Side-chain changes in a nanobody against phosphinothricin acetyltransferase

The surface we are looking at is a helix and the loop that follows it, bordered by a segment near the N terminus and by a strand that runs into another loop. It belongs to phosphinothricin acetyltransferase from Actinomycetes, and our binder, a nanobody, is modelled across it. All the structures and outcomes here are computed rather than measured, so real binding may differ.

The target sequence is: MSTIVRDAVPADAPGVAAVFEPYVRDSVVTFETDPPSVAAWESRLAADLPFVVLTVDGVVKGYAYASPWRPKPAYRHTVETTVYLSADATGQGHGRTLMARLLKRCKENGYRQAVAVVVAAPDESSLRLHEALGYEEAGRLTKVGWKQGQWLDTLLLQREL

The starting nanobody is: QVQLQESGGGLVQPGGSLRLSCAASGFPIINYKMNWVRQAPEKGLEWVSAIKGPEGNTYYKDSVKGRFTVSRDNAKNTLYLQMNSLKPEDAAQYYCAKYAYIRDELKMYRGQGTQVTVSS

The two are predicted to dock like this:
Amino acid sequence: MSTIVRDAVPADAPGVAAVFEPYVRDSVVTFETDPPSVAAWESRLAADLPFVVLTVDGVVKGYAYASPWRPKPAYRHTVETTVYLSADATGQGHGRTLMARLLKRCKENGYRQAVAVVVAAPDESSLRLHEALGYEEAGRLTKVGWKQGQWLDTLLLQREL
Amino acid sequence: QVQLQESGGGLVQPGGSLRLSCAASGFPIINYKMNWVRQAPEKGLEWVSAIKGPEGNTYYKDSVKGRFTVSRDNAKNTLYLQMNSLKPEDAAQYYCAKYAYIRDELKMYRGQGTQVTVSS
Repeated sequence: MSTIVRDAVPADAPGVAAVFEPYVRDSVVTFETDPPSVAAWESRLAADLPFVVLTVDGVVKGYAYASPWRPKPAYRHTVETTVYLSADATGQGHGRTLMARLLKRCKENGYRQAVAVVVAAPDESSLRLHEALGYEEAGRLTKVGWKQGQWLDTLLLQREL
Repeated sequence: QVQLQESGGGLVQPGGSLRLSCAASGFPIINYKMNWVRQAPEKGLEWVSAIKGPEGNTYYKDSVKGRFTVSRDNAKNTLYLQMNSLKPEDAAQYYCAKYAYIRDELKMYRGQGTQVTVSS
């Protein structure tokens, strides 16, 4: 079994899409309701922002990436960070490894703040992961999402890079 | 104001070589990740290669690795793709591309493209 964390390339788009799609279809942890196409992922992977993947025996089993926090130019030193793992790759420390590499890349690229937007759920594994990486709660937005017949809160988590 | 102009396409035999150029204006290419993408008839855009940052790190799709080389001349603000050992499946319209977020949408900036034809 070979587990590798590396910078992603646009050729990883099918694997990234495969990791994300079940969360769109079967969960509330993303507010996305239509999974992005492979072409959309290719475009995001071609962008000049950090994107890392975790592979197991050459198969993408997780990813983490940075995107702009907000569009106005004064926000340009702040990124939003996102992490997902295939269900069969969870509970093995891979999320921490992915995010540590992503945060390192974000610091190397001159970013100063990282924000994560985490859906508040009874399963607090994402919250615990981010806390272990030095994120702290910056706020809670109540009932800002609607999915699977329920109103959902988001937690805003933040760390300095 | 961002402008990209590709050139250097043509007809070659299998095993032949071509060098594509992309003249950029409106931004200094050294500061951005620059990409080559291609589109064959009745197919979507396919990413081929990239060069990123002041260090000039390069990235390739597996099917072209070892045959294609991306490079740039920062003084001329020009991106290049050297294509060796060309195969019929490499035939496509080639574009150089820069991606940027505009108001939470990712936008692709590219030129008109240059046609590469590989005669079997």

We number each chain sequentially, without an antibody numbering scheme. Mutations are always in the binder, and each variant is compared with the parent sequence, meaning the best design up to that point.

We begin in CDR3 with Y99T. The tyrosine lies against target S43, A46 and A47, where the helix ends. This mutation is predicted to be harmful. The variant has no reliable placement on the target, so we can only infer that threonine is too short to cover the same patch.

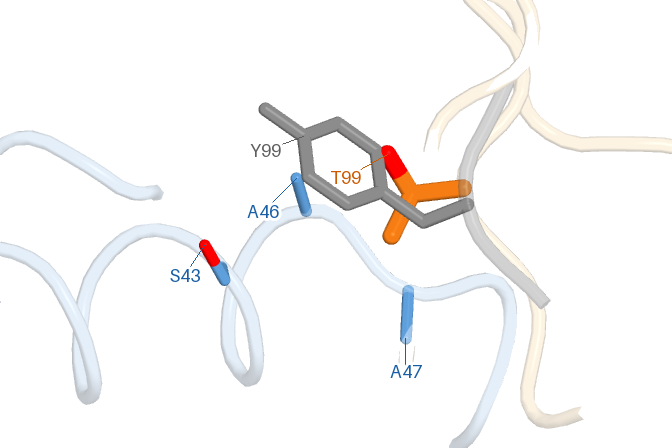
Y99T beside target S43, A46 and A47, with the old side chain gray, the new one orange and target residues blue. Each close-up shows one of several predicted models, with close polar atoms joined by dashes; only those that persist from model to model count as bonds in the text.

Next comes K33R+Y99F. In CDR1, K33 touches target A46 and D48, hydrogen bonds to the backbone of target L45, and bonds to D48 through its own backbone. Y99 covers the end of the helix. The modelled interface deteriorates. The pose is too uncertain to read, and either the bulkier arginine or the missing tyrosine hydroxyl could be responsible.

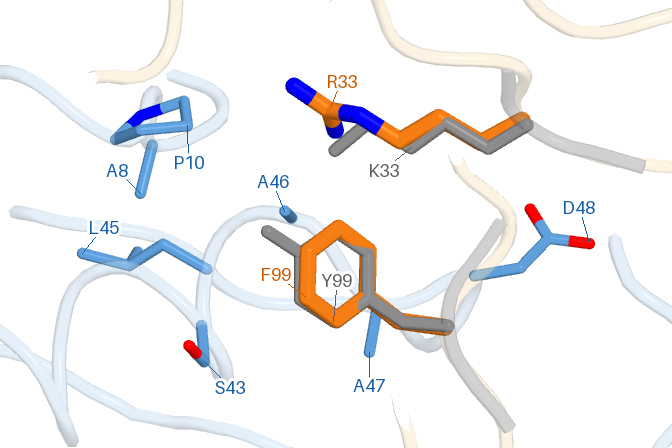
K33R+Y99F with target P10, S43 and L45 through D48.

Y101L replaces another CDR3 tyrosine, which rests on target L49 and P68. It is predicted to be very harmful, and no dependable pose emerges. Leucine is hydrophobic too, which suggests that spanning these separate parts of the target takes the reach or flat face of a ring.

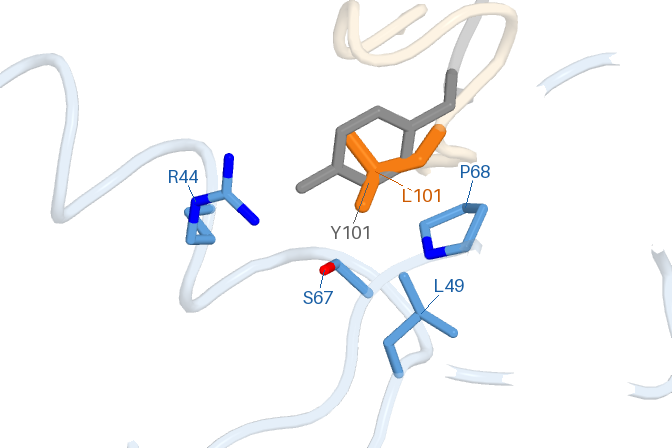
Y101L near target R44, L49, S67 and P68.

Now take K33M alone, replacing the lysine that meets target L45, A46 and D48. The modelled interface improves greatly, and this becomes the parent sequence. Methionine settles against target P10 and A46, and the binder shifts. Its framework W47 leaves target V9 and gains target A11 and E42, with a backbone hydrogen bond to the latter, while binder K52 gives up its salt bridge to target D48. A flexible, uncharged chain probably suits a proline and alanine surface better than lysine, whose charge is costly to take out of water.

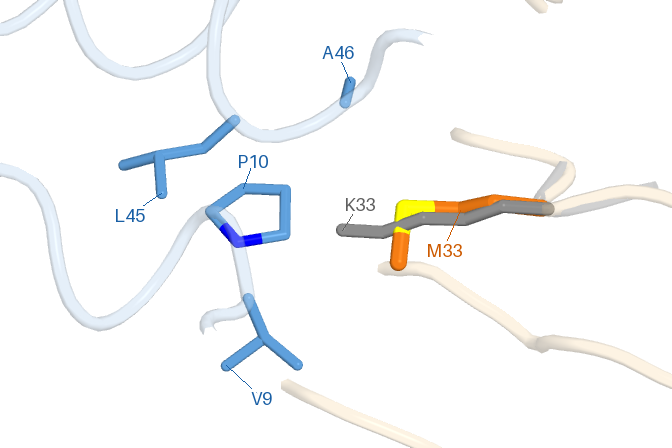
K33M with target V9, P10, L45 and A46, the old binder laid onto the new pose.

On this new parent we try D104N+L106R, both in CDR3. D104 contacts target P68 and P71, and L106 lies along target S43, R44 and A47. The pair is predicted to be harmful. The asparagine adds target R70, while binder R103 loses target P71. The new arginine hydrogen bonds to target S43 but brings its positive charge close to target R44. That repulsion is a plausible cause, though the mutations are not separated.

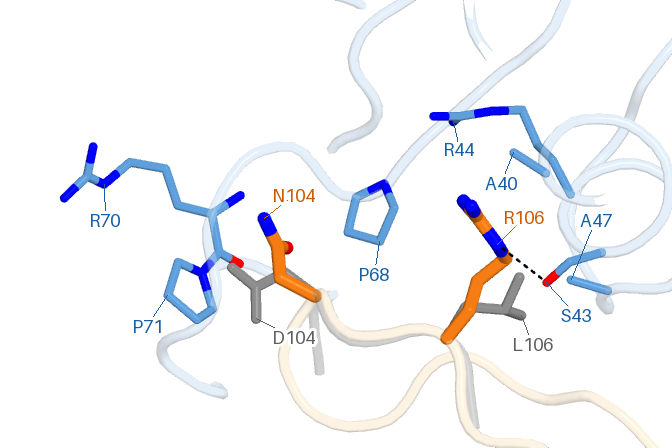
D104N+L106R with target S43, R44, A47, P68, R70 and P71.

Consider N35S+Y99K+Y101W. N35, in CDR1, only grazes target P10 and A46, and Y99 sits on the helix end. Y101 now covers target A47, L49 and P68, with a backbone hydrogen bond to target D48. Here the modelled interface deteriorates sharply. We get no trustworthy pose, and although replacing both tyrosines probably disrupts the central packing, we cannot assign the loss to one mutation.

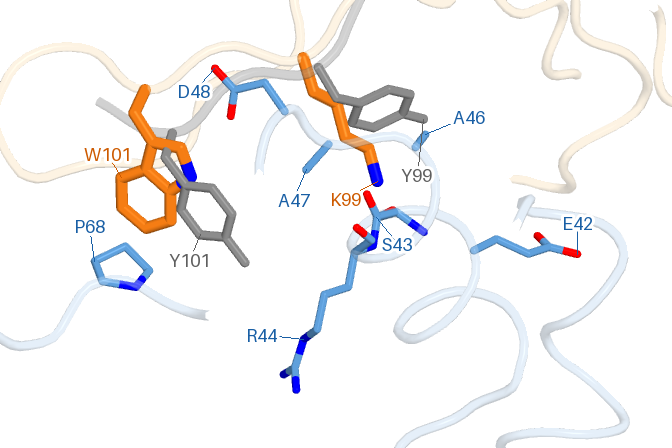
Y99K and Y101W near target S43, A46, A47, D48 and P68, the variant laid onto the earlier design's pose.

Y99D+Y101V changes the same tyrosines, which together stretch from target S43 to P68, and leaves binder N35 alone. This combination is predicted to be strongly harmful. Again the placement is uncertain. Both new side chains are much smaller, and aspartate would put a charge against target alanines that offer it no partner.

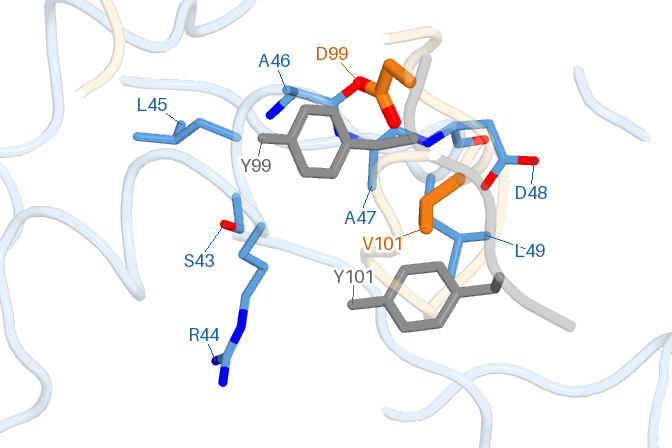
Y99D+Y101V with target S43 through L49, the variant laid onto the earlier design's pose.

With D104V, we exchange the acid beside target P68 and P71 for a small hydrophobic residue. The mutation is predicted to be harmless but brings no clear gain, so the parent sequence stays. Valine keeps both prolines and adds target R70, while binder Y99 slips off target A47. Apparently the negative charge is dispensable here.

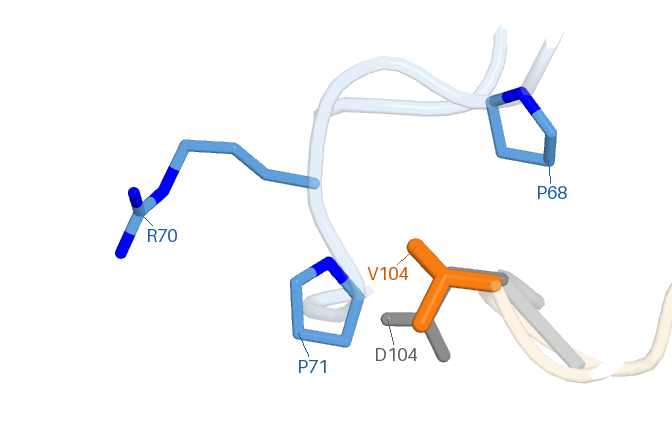
D104V beside target P68, R70 and P71.

That valine appears again in Y59F+R103G+D104V. Y59, in CDR2, leans on target V9. In CDR3, R103 meets target P71 and P73, and D104 meets target P68 and P71. Together these are predicted to be helpful, and we carry all three forward. Phenylalanine keeps target V9, glycine only brushes target P68 and P71, and valine again adds target R70. Since D104V alone makes little difference, the gain seems to need at least one of its companions. Glycine might let the loop bend more easily, but the contacts do not settle this.

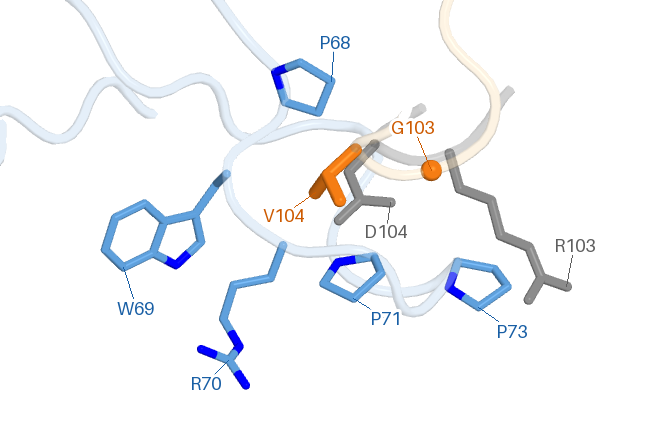
R103G and D104V with target P68, W69, R70, P71 and P73.

We turn to Y99N+V104L. In the current parent, Y99 rests on target S43 and A46, and V104 on target P68, R70 and P71. The modelled interface deteriorates. Leucine touches the same residues as valine. The new asparagine contacts target A46 and A47 and hydrogen bonds to the backbone of target S43, and binder N35 gains a bond to the backbone of target A46. Binder Y101, however, loses target A47. The added hydrogen bonds may not make up for the missing ring.

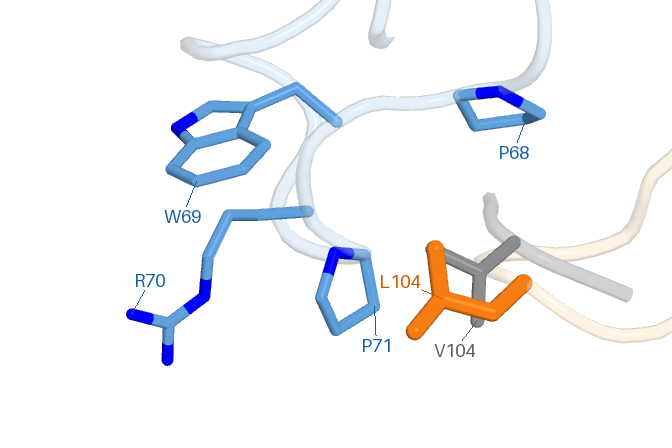
V104L against target P68, W69, R70 and P71.

Y32E+E105T alters a CDR1 residue and a CDR3 residue, neither in sustained contact with the target. The modelled interface improves, and both mutations join the parent sequence. The new residues make no lasting contact either, so the contacts leave this gain unexplained. An effect on loop shape or charge distribution is possible.

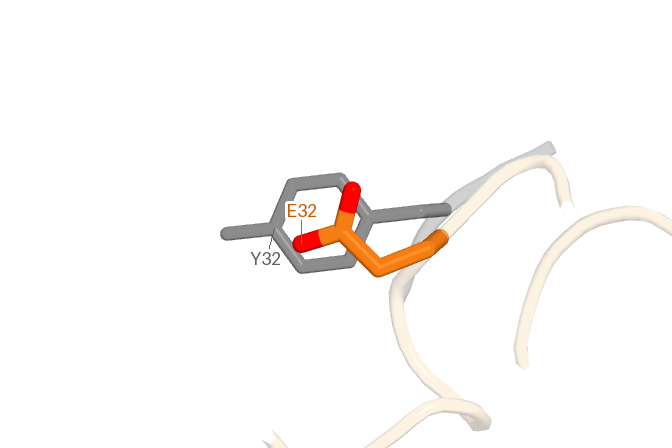
Y32E, with no target residue close enough to be drawn.

N35Q lengthens a side chain that only just reaches target A46. It is predicted to be very harmful. Glutamine skims target P10 and A46, but the larger changes lie elsewhere. Target E42 loses both its backbone hydrogen bond with binder W47 and its salt bridge with binder K61, and binder L106 parts from target R44. The extra methylene may nudge the whole binder out of position.

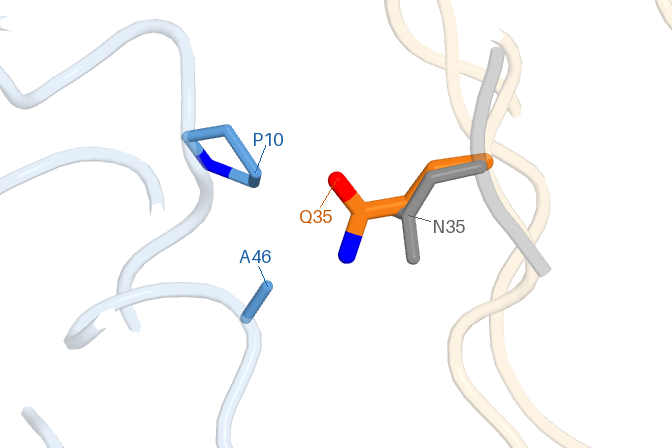
N35Q near target P10 and A46.

In N35S+Y99F+G103T, we change the asparagine near target A46, the tyrosine on target S43 and A46, and the glycine lightly touching target P68 and P71. The set is predicted to be harmful. Serine still grazes target A46, phenylalanine adds target A47, and threonine rests on target P71, so no lost contact clearly accounts for it. Both variants containing Y99F fall behind their parents, which hints at a role for the hydroxyl without isolating it.

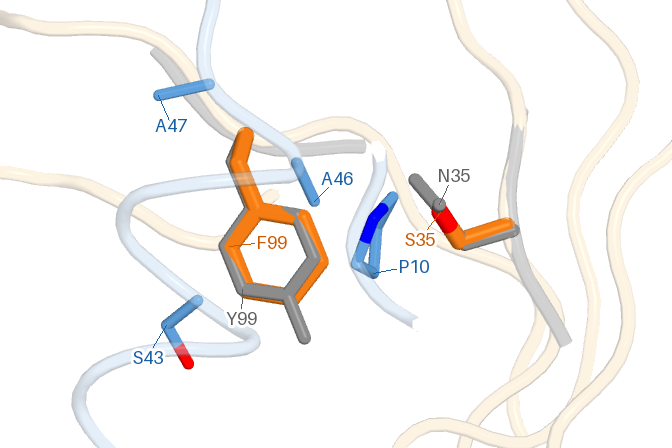
N35S and Y99F with target P10, S43, A46 and A47.

Now for M33Y+L106T. The methionine sits on target P10 and A46, and the leucine on target S43, R44 and A47. The modelled interface deteriorates badly. Tyrosine keeps the methionine's partners, whereas threonine hydrogen bonds to target S43 but no longer reaches R44 or A47. The salt bridge from binder K61 to target E42 also goes. Extra bulk at position 33, reduced coverage at 106, or both could be at fault.

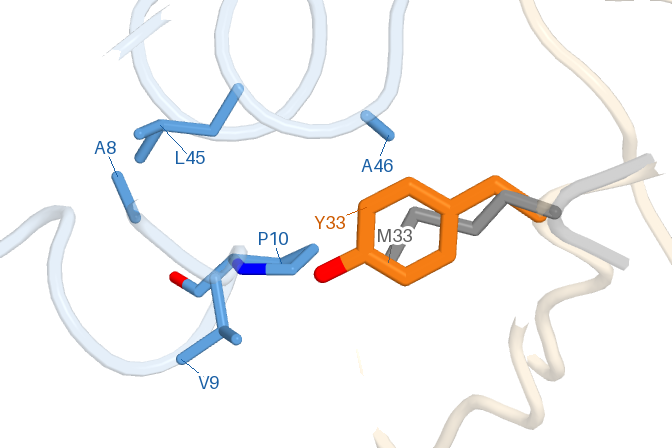
M33Y with target A8, V9, P10, L45 and A46.

L106F changes only the leucine lying along target S43, R44 and A47. This is predicted to be highly harmful. Phenylalanine touches the same residues, while target A47 gains binder Y99 and loses binder Y101. Those modest changes hardly explain so large an effect, although a rigid ring may fit the helix less comfortably than leucine.

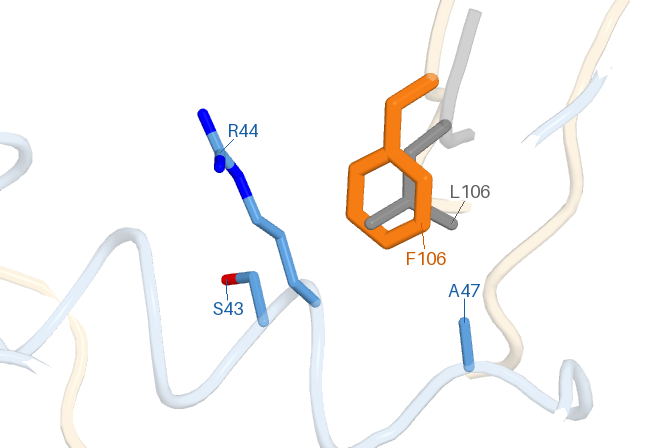
L106F beside target S43, R44 and A47.

Y99L+V104Y removes the ring over target S43 and A46 and puts one where valine meets target P68, R70 and P71. We see the modelled interface deteriorate steeply. Leucine retains its predecessor's partners, and the new tyrosine even adds target W69, hydrogen bonding to its backbone, but binder Y101 loses target A47. Given the other results at position 99, the leucine is the likelier cause, though bulk at 104 may contribute.

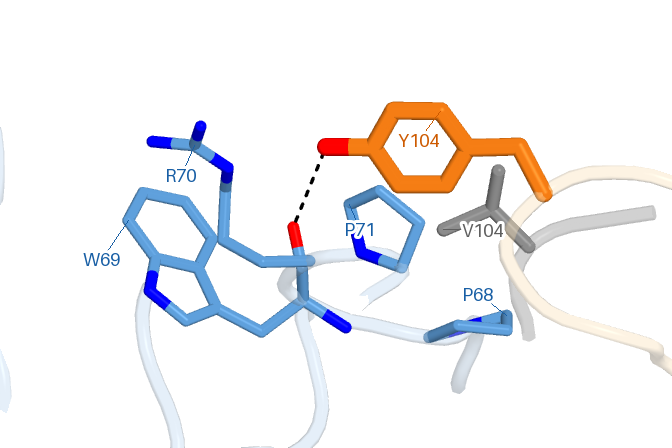
V104Y with target P68, W69, R70 and P71.

Y99P puts proline in place of the tyrosine on target S43 and A46. The mutation is predicted to be severely harmful. Proline contacts target A46 and A47 but not S43. It offers much less surface and constrains the backbone, which may alter the path of CDR3.

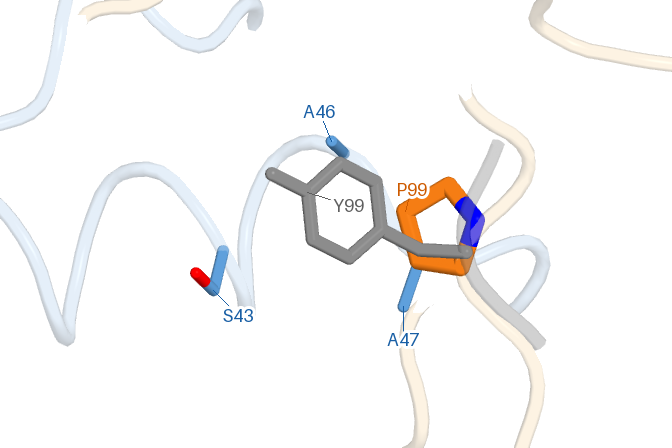
Y99P near target S43, A46 and A47.

The best design of the series is therefore Y32E+K33M+Y59F+R103G+D104V+E105T. Its modelled interface is greatly improved over the start and is predicted with confidence.

Its sequence is: QVQLQESGGGLVQPGGSLRLSCAASGFPIINEMMNWVRQAPEKGLEWVSAIKGPEGNTFYKDSVKGRFTVSRDNAKNTLYLQMNSLKPEDAAQYYCAKYAYIGVTLKMYRGQGTQVTVSS

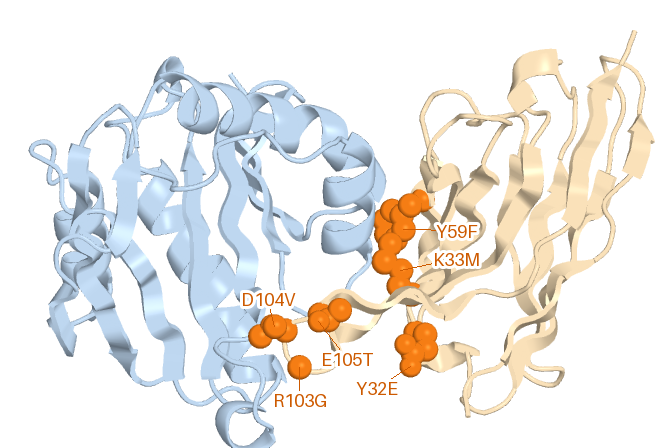
The whole final complex, target pale blue and binder pale orange, with side chains that differ from the start as orange spheres.

So what does this target want from a binder? The predictions favor uncharged side chains of well-matched size around the end of its helix. On the binder, that means methionine at 33 against target P10 and A46, tyrosine at 99 over target S43 and A46, tyrosine at 101 across target A47, L49 and P68, and leucine at 106 along target S43, R44 and A47. Polar support comes from the backbone hydrogen bond between binder Y101 and target D48, and from the binder's framework, where W47 and K61 hold target E42 and W47 also covers target P10 and A11.

The edges look more tolerant. Binder F59 serves against target V9, and either aspartate or valine at binder position 104 fits beside target P68 and P71, with valine and a neighbouring glycine present in the best design. The predictions argue against replacing either central tyrosine, lengthening binder N35, keeping a positive charge at 33, or putting phenylalanine at 106, and more tentatively against placing a positive charge beside target R44. Above all, they favor preserving the central packing over trading it for extra hydrogen bonds.